The target is an Hpt domain-containing protein from Gammaproteobacteria.

Target sequence: MTELSPRAQVLQAQLLRRYLDSIPEKLTQLADAWAVVQASAWSADSLARLKTPVHRLAGSAGSYGLEEVGLAARTLDASLKVSGPTPEQQDEIEQQLETLLCALAVAQKKT

Starting nanobody, numbered sequentially along the chain: QVQLVESGGGLVQPGRSLRLSCAASGYTISNRIMAWYRQAPGKQRELVASILPVDYTMYADSVKGRFTISRDNGKNTVYLQMNSLKPEDTAVYYCNVRLRDYWGQGTQVTVSS

Co-folded model of the target and the binder:
């Protein structure tokens, strides 16, 4: 357990606030990418476009203490490694994206 | 089987209000992402509003401040309160489970003087 100085705690709070303030944009990016997946009937290109923002969330959310976002993003990121998902895999991806979007919304309401 | 039934549409004058309802059966909407879309003649269907768990809401820029999405989990129903209606809001309005291919049949809203 490492405690930060008071000034470092203020900086961490400011960085967290900026990250949280970006959540509406992140939600829009994910929703737009998902619309393309649906419109393209799950094309490989559309899945890759969805994976990019998911992967970035998987790598970043834990650094800000957003553990539920991080877990949801890592879970979905792993599922998006599959090209040509089966109907069962498509159902899993849909549920995992819903979980991620909900986790982001919950995090935003704490701001 | 999942059914979404929209109601509450109609013909109204500009500046008036309407409240749309979307009753769901065969699917529990609590903790789900629900949305309203609309489609005007000759245009693509567009997202109007979404409601996420903990009642986080998102709106298209064209309706912000005028429309309010809400839900009643006890009635398994989603609402769209549409205030200050404009002719540009004329469309068929559809309720949707956002991440699924579950759609209602739509309800017509016509705003005309």
């Amino acid at each position: 357990m490492t405690e930060l100085s008071p000034r470092a705690q203020v900086l961490q709070a400011q960085l967290l606030r900026r990250y949280l303030d970006s959540i509406p944009e992140k939600l829009t990016q994910l929703a737009d990418a998902w619309a393309v997946v649906q419109a393209s009937a799950w094309s490989a290109d559309s899945l890759a476009r969805l994976k990019t923002p998911v992967h970035r969330l998987a790598g970043s959310a834990g650094s800000y203490g957003l553990e539920e976002v991080g877990l949801a993003a890592r879970t979905l990121d792993a599922s998006l490694k599959v090209s040509g998902p089966t109907p069962e895999q498509q159902d899993e991806i849909e549920q995992q994206l819903e979980t991620l979007l909900c986790a982001l919304a919950v995090a935003q309401k704490k701001t | 089987q999942v059914q979404l039934v929209e109601s509450g549409g109609g013909l109204v004058q500009p500046g008036r209000s309407l409240r749309l309802s979307c009753a769901a059966s065969g699917y529990t909407i609590s903790n789900r992402i629900m949305a309203w879309y609309r489609q005007a003649p000759g245009k693509q269907r567009e997202l109007v509003a979404s409601i996420l768990p903990v009642d986080y809401t998102m709106y298209a820029d064209s309706v912000k401040g005028r429309f309010t999405i809400s839900r009643d989990n006890g009635k398994n129903t989603v609402y769209l309160q549409m205030n200050s209606l404009k002719p540009e809001d004329t469309a068929v309005y559809y309720c949707n489970v956002r991440l699924r291919d579950y759609w209602g049949q739509g309800t017509q809203v016509t705003v005309s003087s």

Every structure and effect described here is a computed prediction, and none comes from a measurement.

What happens if we mutate the binder's methionine 58 to glutamine in CDR2 and arginine 98 to tyrosine in CDR3? The starting design has no reliable pose, so their contacts are unknown.

Prediction: Binding is reduced. The variant cannot be placed reliably either, and the starting design remains the parent sequence.

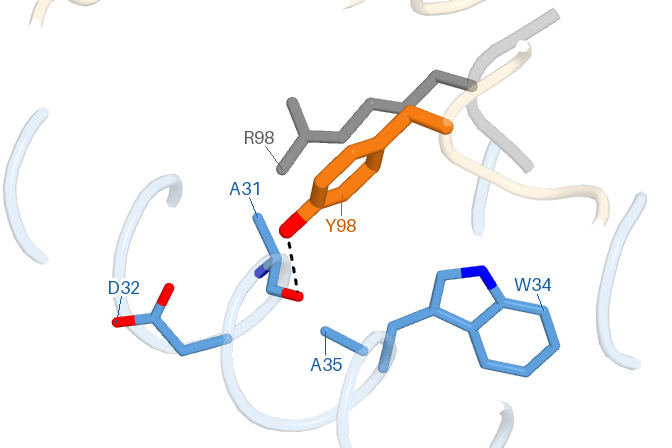
Arginine 98 to tyrosine, with the old side chain gray, the new one orange, and target Ala31, Asp32, Trp34 and Ala35 blue. In every panel, a dashed line is a polar contact in that particular model; some don't hold up in repeat predictions, and the text doesn't count them.

What about arginine 32 to phenylalanine, in the binder's CDR1?

Prediction: A loss. There is still no dependable pose to explain it.

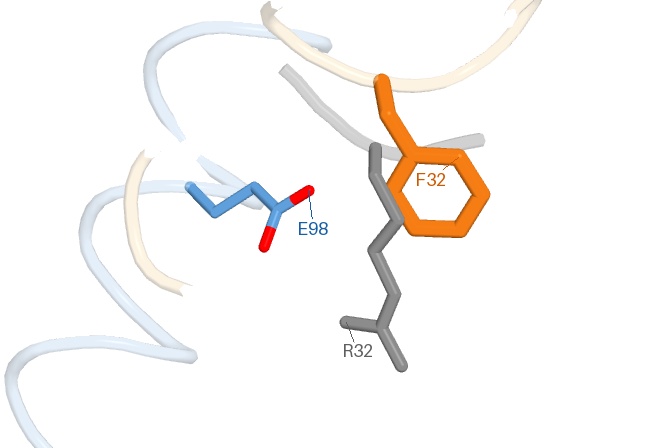
Arginine 32 to phenylalanine, with target Glu98.

Suppose we mutate leucine 52 to tyrosine in CDR2, where contacts are also unknown. What follows?

Prediction: Binding is greatly improved, and this variant becomes the parent sequence. A defined pose appears, with Tyr52 against target Leu27, Leu101, Cys102 and Ala105. The flat ring probably covers this nonpolar helical patch better than leucine can.

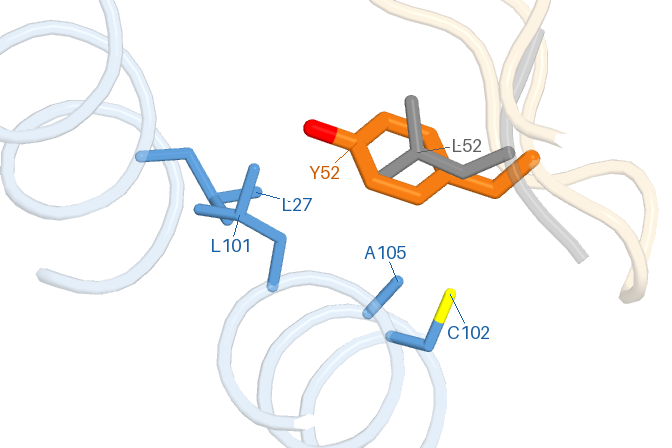
Leucine 52 to tyrosine, with target Leu27, Leu101, Cys102 and Ala105.

Binder Asn31, in CDR1, has no consistent target contact. What does asparagine 31 to aspartate do?

Prediction: Binding is essentially unchanged, and the mutation is not kept. Asp31 only grazes target Glu98, perhaps too lightly for its charge to matter.

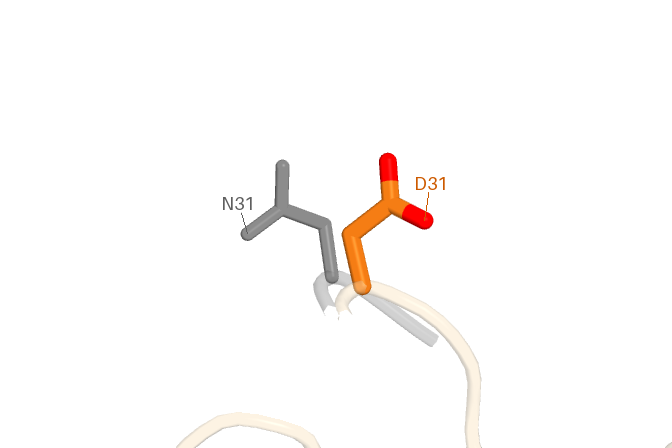
Asparagine 31 to aspartate, with no target residue near enough to draw.

Binder Ile33 rests on target Glu98, Leu101 and Cys102, and binder Pro53 on that same cysteine. How do isoleucine 33 to phenylalanine and proline 53 to phenylalanine fare together?

Prediction: A large loss, and the pose becomes uncertain. Two rings may be too bulky around target Cys102, though either mutation could be responsible.

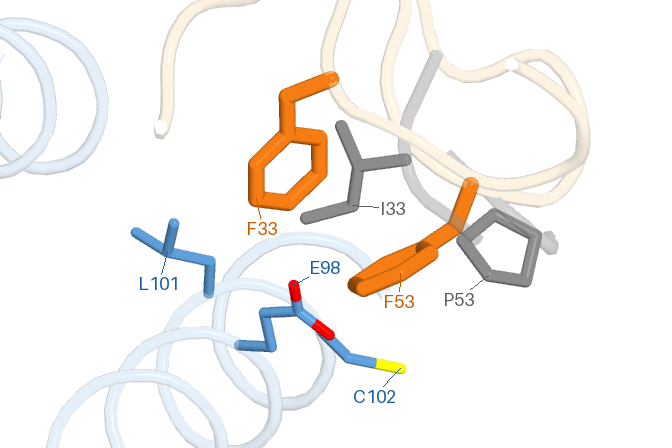
Isoleucine 33 and proline 53 to phenylalanine, with target Glu98, Leu101 and Cys102.

In CDR3, Leu99 lies against target Trp34, Leu97, Glu98 and Leu101, while binder Asp101 has no steady partner. What comes of leucine 99 to isoleucine with aspartate 101 to asparagine?

Prediction: Binding is improved, and both mutations join the parent sequence. Ile99 keeps those contacts, adds target Glu94, and makes backbone hydrogen bonds to target Trp34 and Gln38. Binder Asn101 also meets Gln38, and binder Arg100 gains a salt bridge to target Asp91. Beta branching may steady the loop, and shedding a negative charge may suit this acidic surface, but the two effects are not separated.

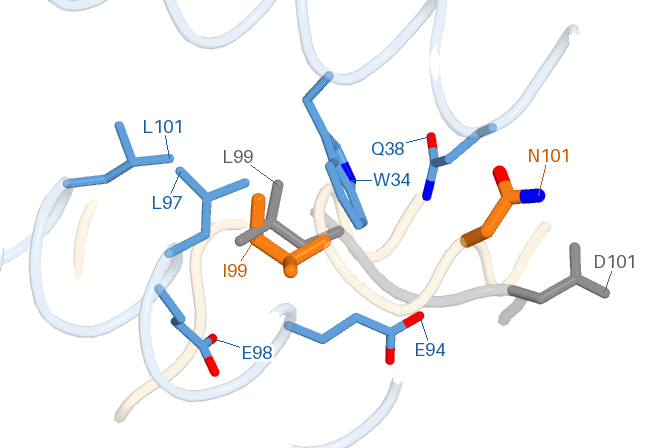
Leucine 99 to isoleucine and aspartate 101 to asparagine, with target Trp34, Gln38, Glu94 and Glu98.

Binder Tyr52 now covers target Leu27, Leu101 and Ala105, and binder Pro53 meets target Cys102. What if we combine tyrosine 52 to leucine with proline 53 to glutamine?

Prediction: Binding is sharply reduced, with no trustworthy pose. This fits the earlier behavior of Leu52, although the glutamine may contribute.

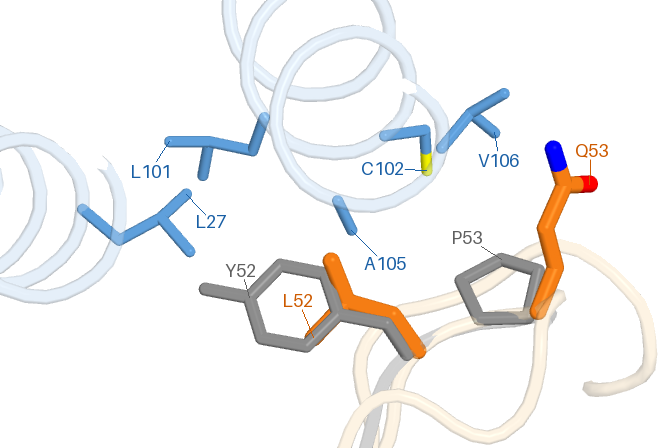
Tyrosine 52 to leucine and proline 53 to glutamine, with target Leu27, Leu101 and Cys102.

Binder Arg32 forms a salt bridge with target Glu98, and Tyr56 in CDR2 contacts target Leu27, Ala105 and Gln108. What would you expect from arginine 32 to glutamate plus tyrosine 56 to tryptophan?

Prediction: A large loss. Glu32 sits near the like-charged target Glu98, which pairs with binder Arg100 instead. Trp56 adds target Pro24, but binder Ile33 leaves target Cys102. The larger ring may shift how the binder sits.

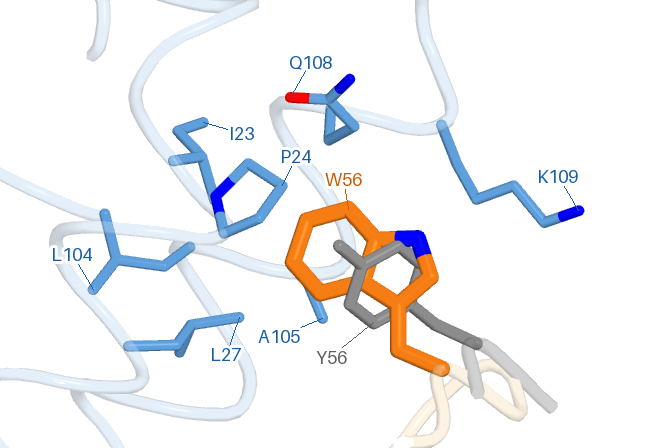
Tyrosine 56 to tryptophan, with target Pro24, Leu27, Ala105 and Gln108.

And arginine 32 to glycine, at that same salt bridge, with asparagine 101 to leucine, where the binder touches target Gln38?

Prediction: Binding is reduced. Gly32 hardly reaches target Glu98, which again pairs with binder Arg100, and the new leucine still meets target Gln38. A looser CDR1 or a nonpolar group beside that amide could be the cost.

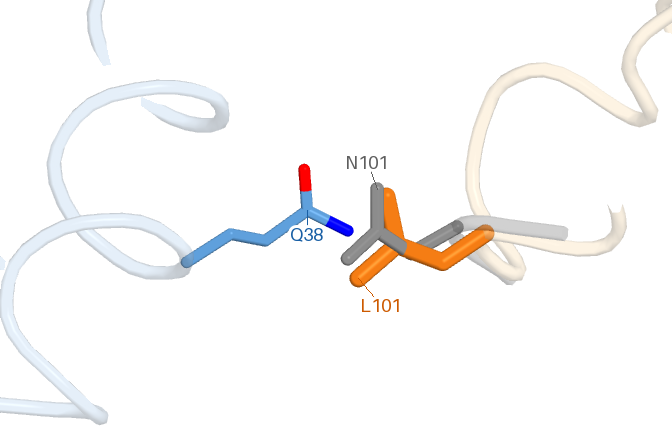
Asparagine 101 to leucine, with target Gln38.

Val54 in CDR2 nestles against target Ala105, Val106 and Lys109, with a backbone hydrogen bond to the lysine. How does valine 54 to glycine fare alongside asparagine 101 to arginine, next to target Gln38?

Prediction: The loss is large. Gly54 keeps the hydrogen bond but none of the packing, and binder Tyr56 loses target Leu27. Arg101 still contacts target Gln38. Lost nonpolar contact is a plausible cause, though neither mutation is tested alone.

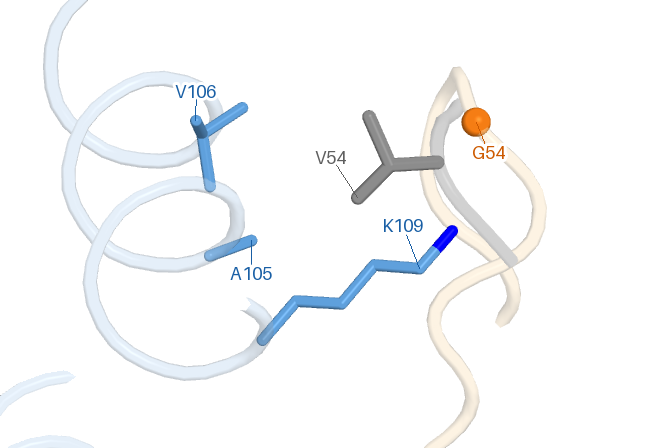
Valine 54 to glycine, with target Ala105, Val106 and Lys109.

What does tyrosine 52 to isoleucine do, where the binder's ring covers target Leu27, Leu101 and Ala105?

Prediction: Binding is greatly reduced. Ile52 touches target Leu27, Cys102 and Ala105 but misses Leu101. As with leucine, being nonpolar seems insufficient without tyrosine's reach and shape.

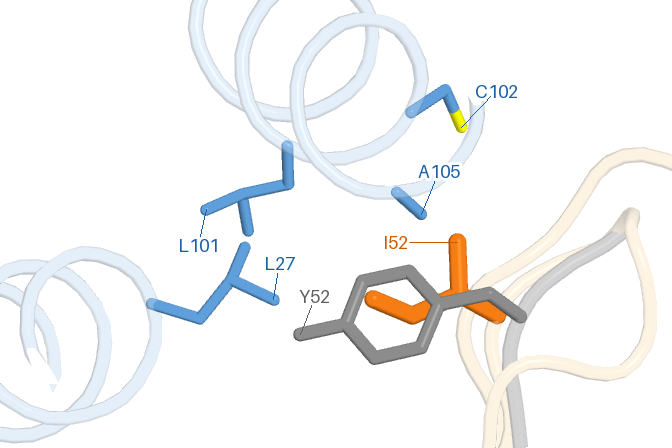
Tyrosine 52 to isoleucine, with target Leu27, Leu101, Cys102 and Ala105.

How about tyrosine 52 to tryptophan on that same patch, together with tyrosine 56 to phenylalanine, against target Leu27, Ala105 and Gln108?

Prediction: Another large loss. Both rings lose target Ala105, binder Ile33 loses target Cys102, and binder Met58 loses target Leu27. The fit apparently depends on more than aromatic character, at one position or both.

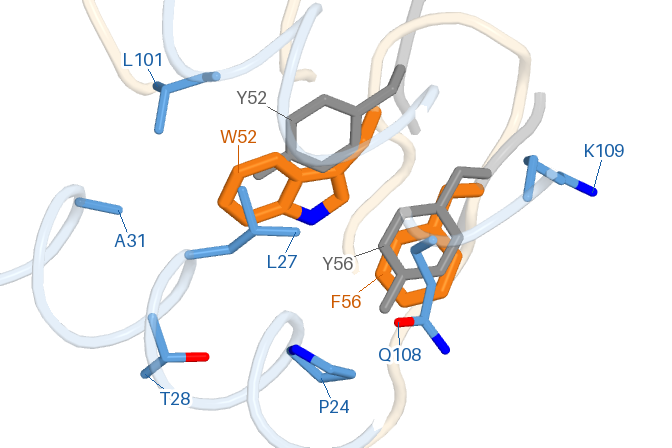
Tyrosine 52 to tryptophan and tyrosine 56 to phenylalanine, with target Leu27, Leu101 and Gln108.

Binder Val54 sits on target Ala105, Val106 and Lys109, and binder Ile99 on the patch around target Trp34 and Leu97. What follows from valine 54 to tryptophan with isoleucine 99 to arginine?

Prediction: Binding is strongly reduced, and no clear pose remains. Excess bulk at 54 or a charge among nonpolar neighbors at 99 might each explain it.

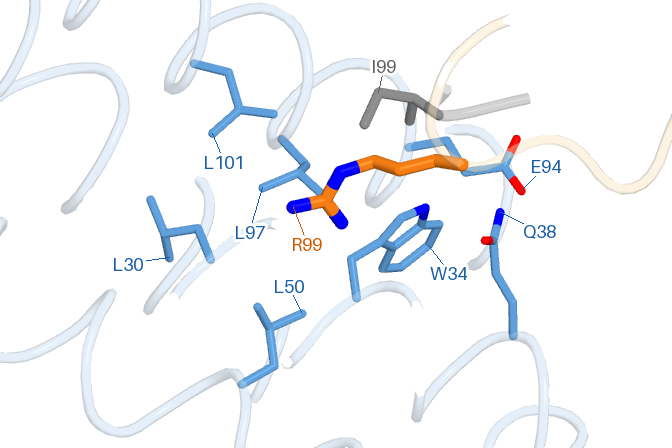
Isoleucine 99 to arginine, laid onto the parent's pose, with target Trp34, Glu94, Leu97 and Leu101.

Binder Tyr56 leans on target Leu27, Ala105 and Gln108, while binder Arg98 only brushes target Ala31, Trp34 and Gln38. What of tyrosine 56 to serine with arginine 98 to lysine?

Prediction: A large loss results. Lys98 keeps the same faint contacts, but Ser56 scarcely reaches target Ala105 and Gln108. Binder Val54 and Ile99 also lose target Ala105 and Leu101, respectively. The missing ring is the likelier cause, though it is not isolated.

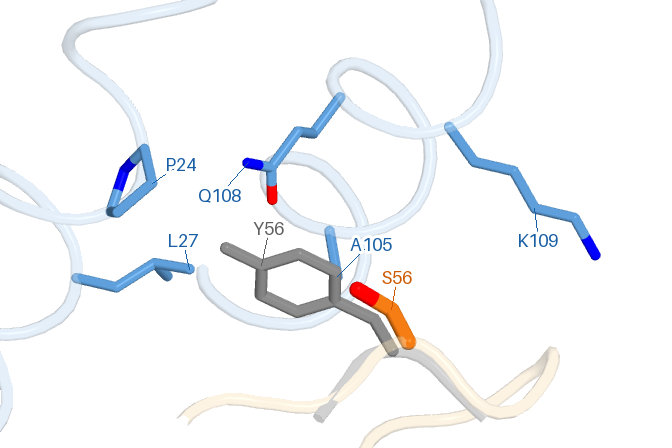
Tyrosine 56 to serine, with target Leu27, Ala105 and Gln108.

What does arginine 32 to glutamate do alone, at the salt bridge with target Glu98?

Prediction: Binding is about unchanged, and the parent sequence stays. Like charges come close, but binder Arg100 takes over the bridge, which may compensate. The earlier large loss with this mutation therefore points to Trp56, alone or in combination.

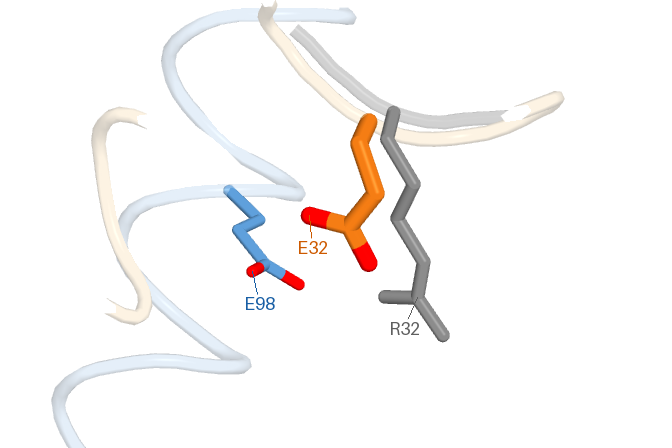
Arginine 32 to glutamate, with target Glu98.

Binder Ile99 spans target Trp34, Glu94, Leu97, Glu98 and Leu101, and binder Arg100 forms salt bridges with target Asp91 and Glu94. Where do isoleucine 99 to alanine and arginine 100 to serine take us?

Prediction: To a large loss. Ala99 retains only its contact with target Glu98 and its backbone bond to Gln38, and Ser100 makes no salt bridge. The shortened side chain at 99 probably leaves the nonpolar patch uncovered, though serine may share the blame.

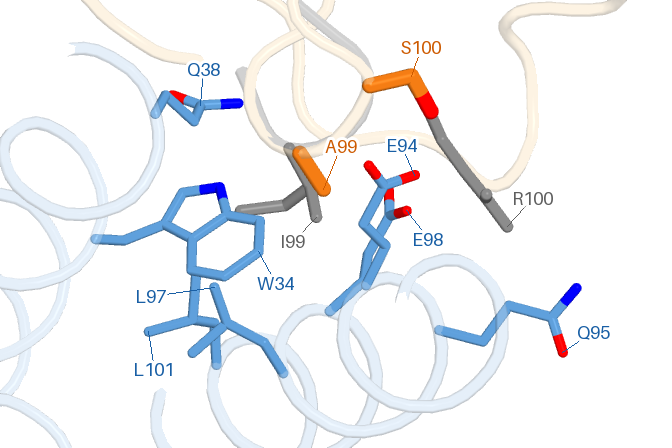
Isoleucine 99 to alanine and arginine 100 to serine, with target Trp34, Glu94, Glu98 and Leu101.

Binder Arg98 skims target Ala31, Trp34 and Gln38. What does arginine 98 to tyrosine do by itself?

Prediction: There is no appreciable change, so it is not carried forward. Tyr98 settles against target Ala31 and Leu101, and the contacts do not explain why this brings no gain.

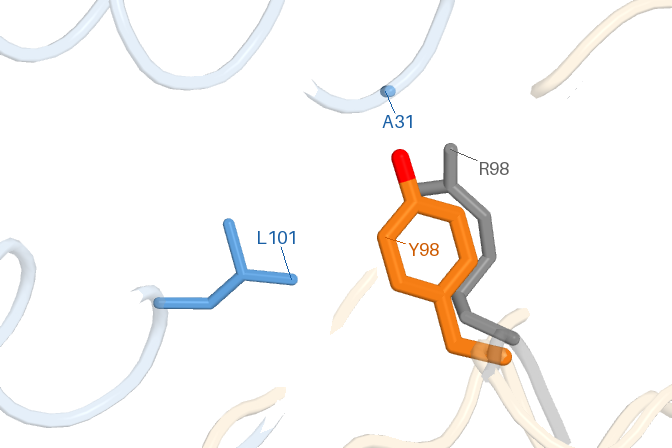
Arginine 98 to tyrosine, with target Ala31 and Leu101.

Binder Asn31 now lightly touches target Glu98, and binder Arg100 pairs with target Asp91 and Glu94. What happens with asparagine 31 to aspartate and arginine 100 to glutamine?

Prediction: Binding is improved, and both mutations are kept. Gln100 trades the salt bridges for a hydrogen bond to target Glu98, Asp31 stays peripheral, and binder Ile99 loses target Leu97. Asp31 made little difference in an earlier parent sequence, which hints that glutamine matters more. Exposed salt bridges may be worth little here because water competes for the charges.

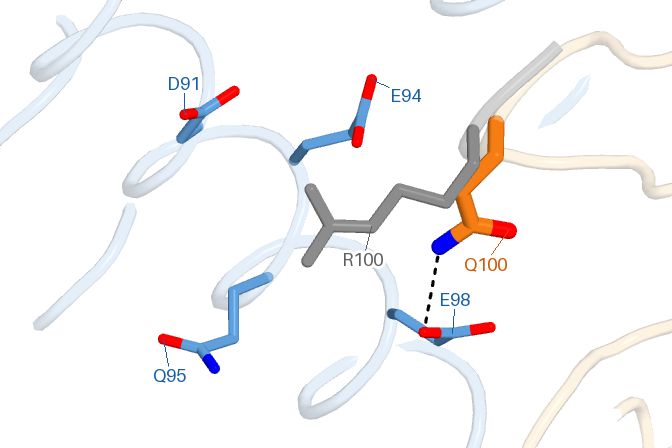
Arginine 100 to glutamine, with target Asp91, Glu94, Gln95 and Glu98.

This variant is the best overall, with a confidently modelled interface and a large predicted gain over the start. It carries Asp31, Tyr52, Ile99, Gln100 and Asn101.

Final sequence: QVQLVESGGGLVQPGRSLRLSCAASGYTISDRIMAWYRQAPGKQRELVASIYPVDYTMYADSVKGRFTISRDNGKNTVYLQMNSLKPEDTAVYYCNVRIQNYWGQGTQVTVSS

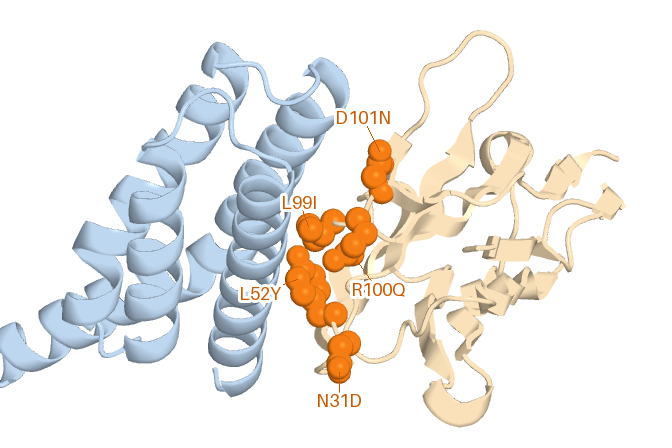
The final complex, with the target pale blue, the binder pale orange and the mutated side chains as orange spheres.

So what does this target want from a binder? The predictions favor closely fitted cover for its nonpolar helical face, most clearly tyrosine at binder position 52, over target Leu27, Leu101, Cys102 and Ala105. Around it they favor the binder's compact, nonpolar Ile33, Pro53 and Val54, with Tyr56 and Met58 reaching target Leu27. In CDR3, they favor Ile99 against target Trp34 and Leu101, its backbone hydrogen bonded to Trp34 and Gln38, followed by neutral amides at binder positions 100 and 101. Binder positions 31, 32 and 98 tolerate some changes of charge.

The predictions argue against leucine or isoleucine at 52 and tryptophan at 56. On the weaker evidence of paired mutations, they also discourage bulky rings at 33, 53 and 54, very small side chains at 54, 56 and 99, and a charge at 99.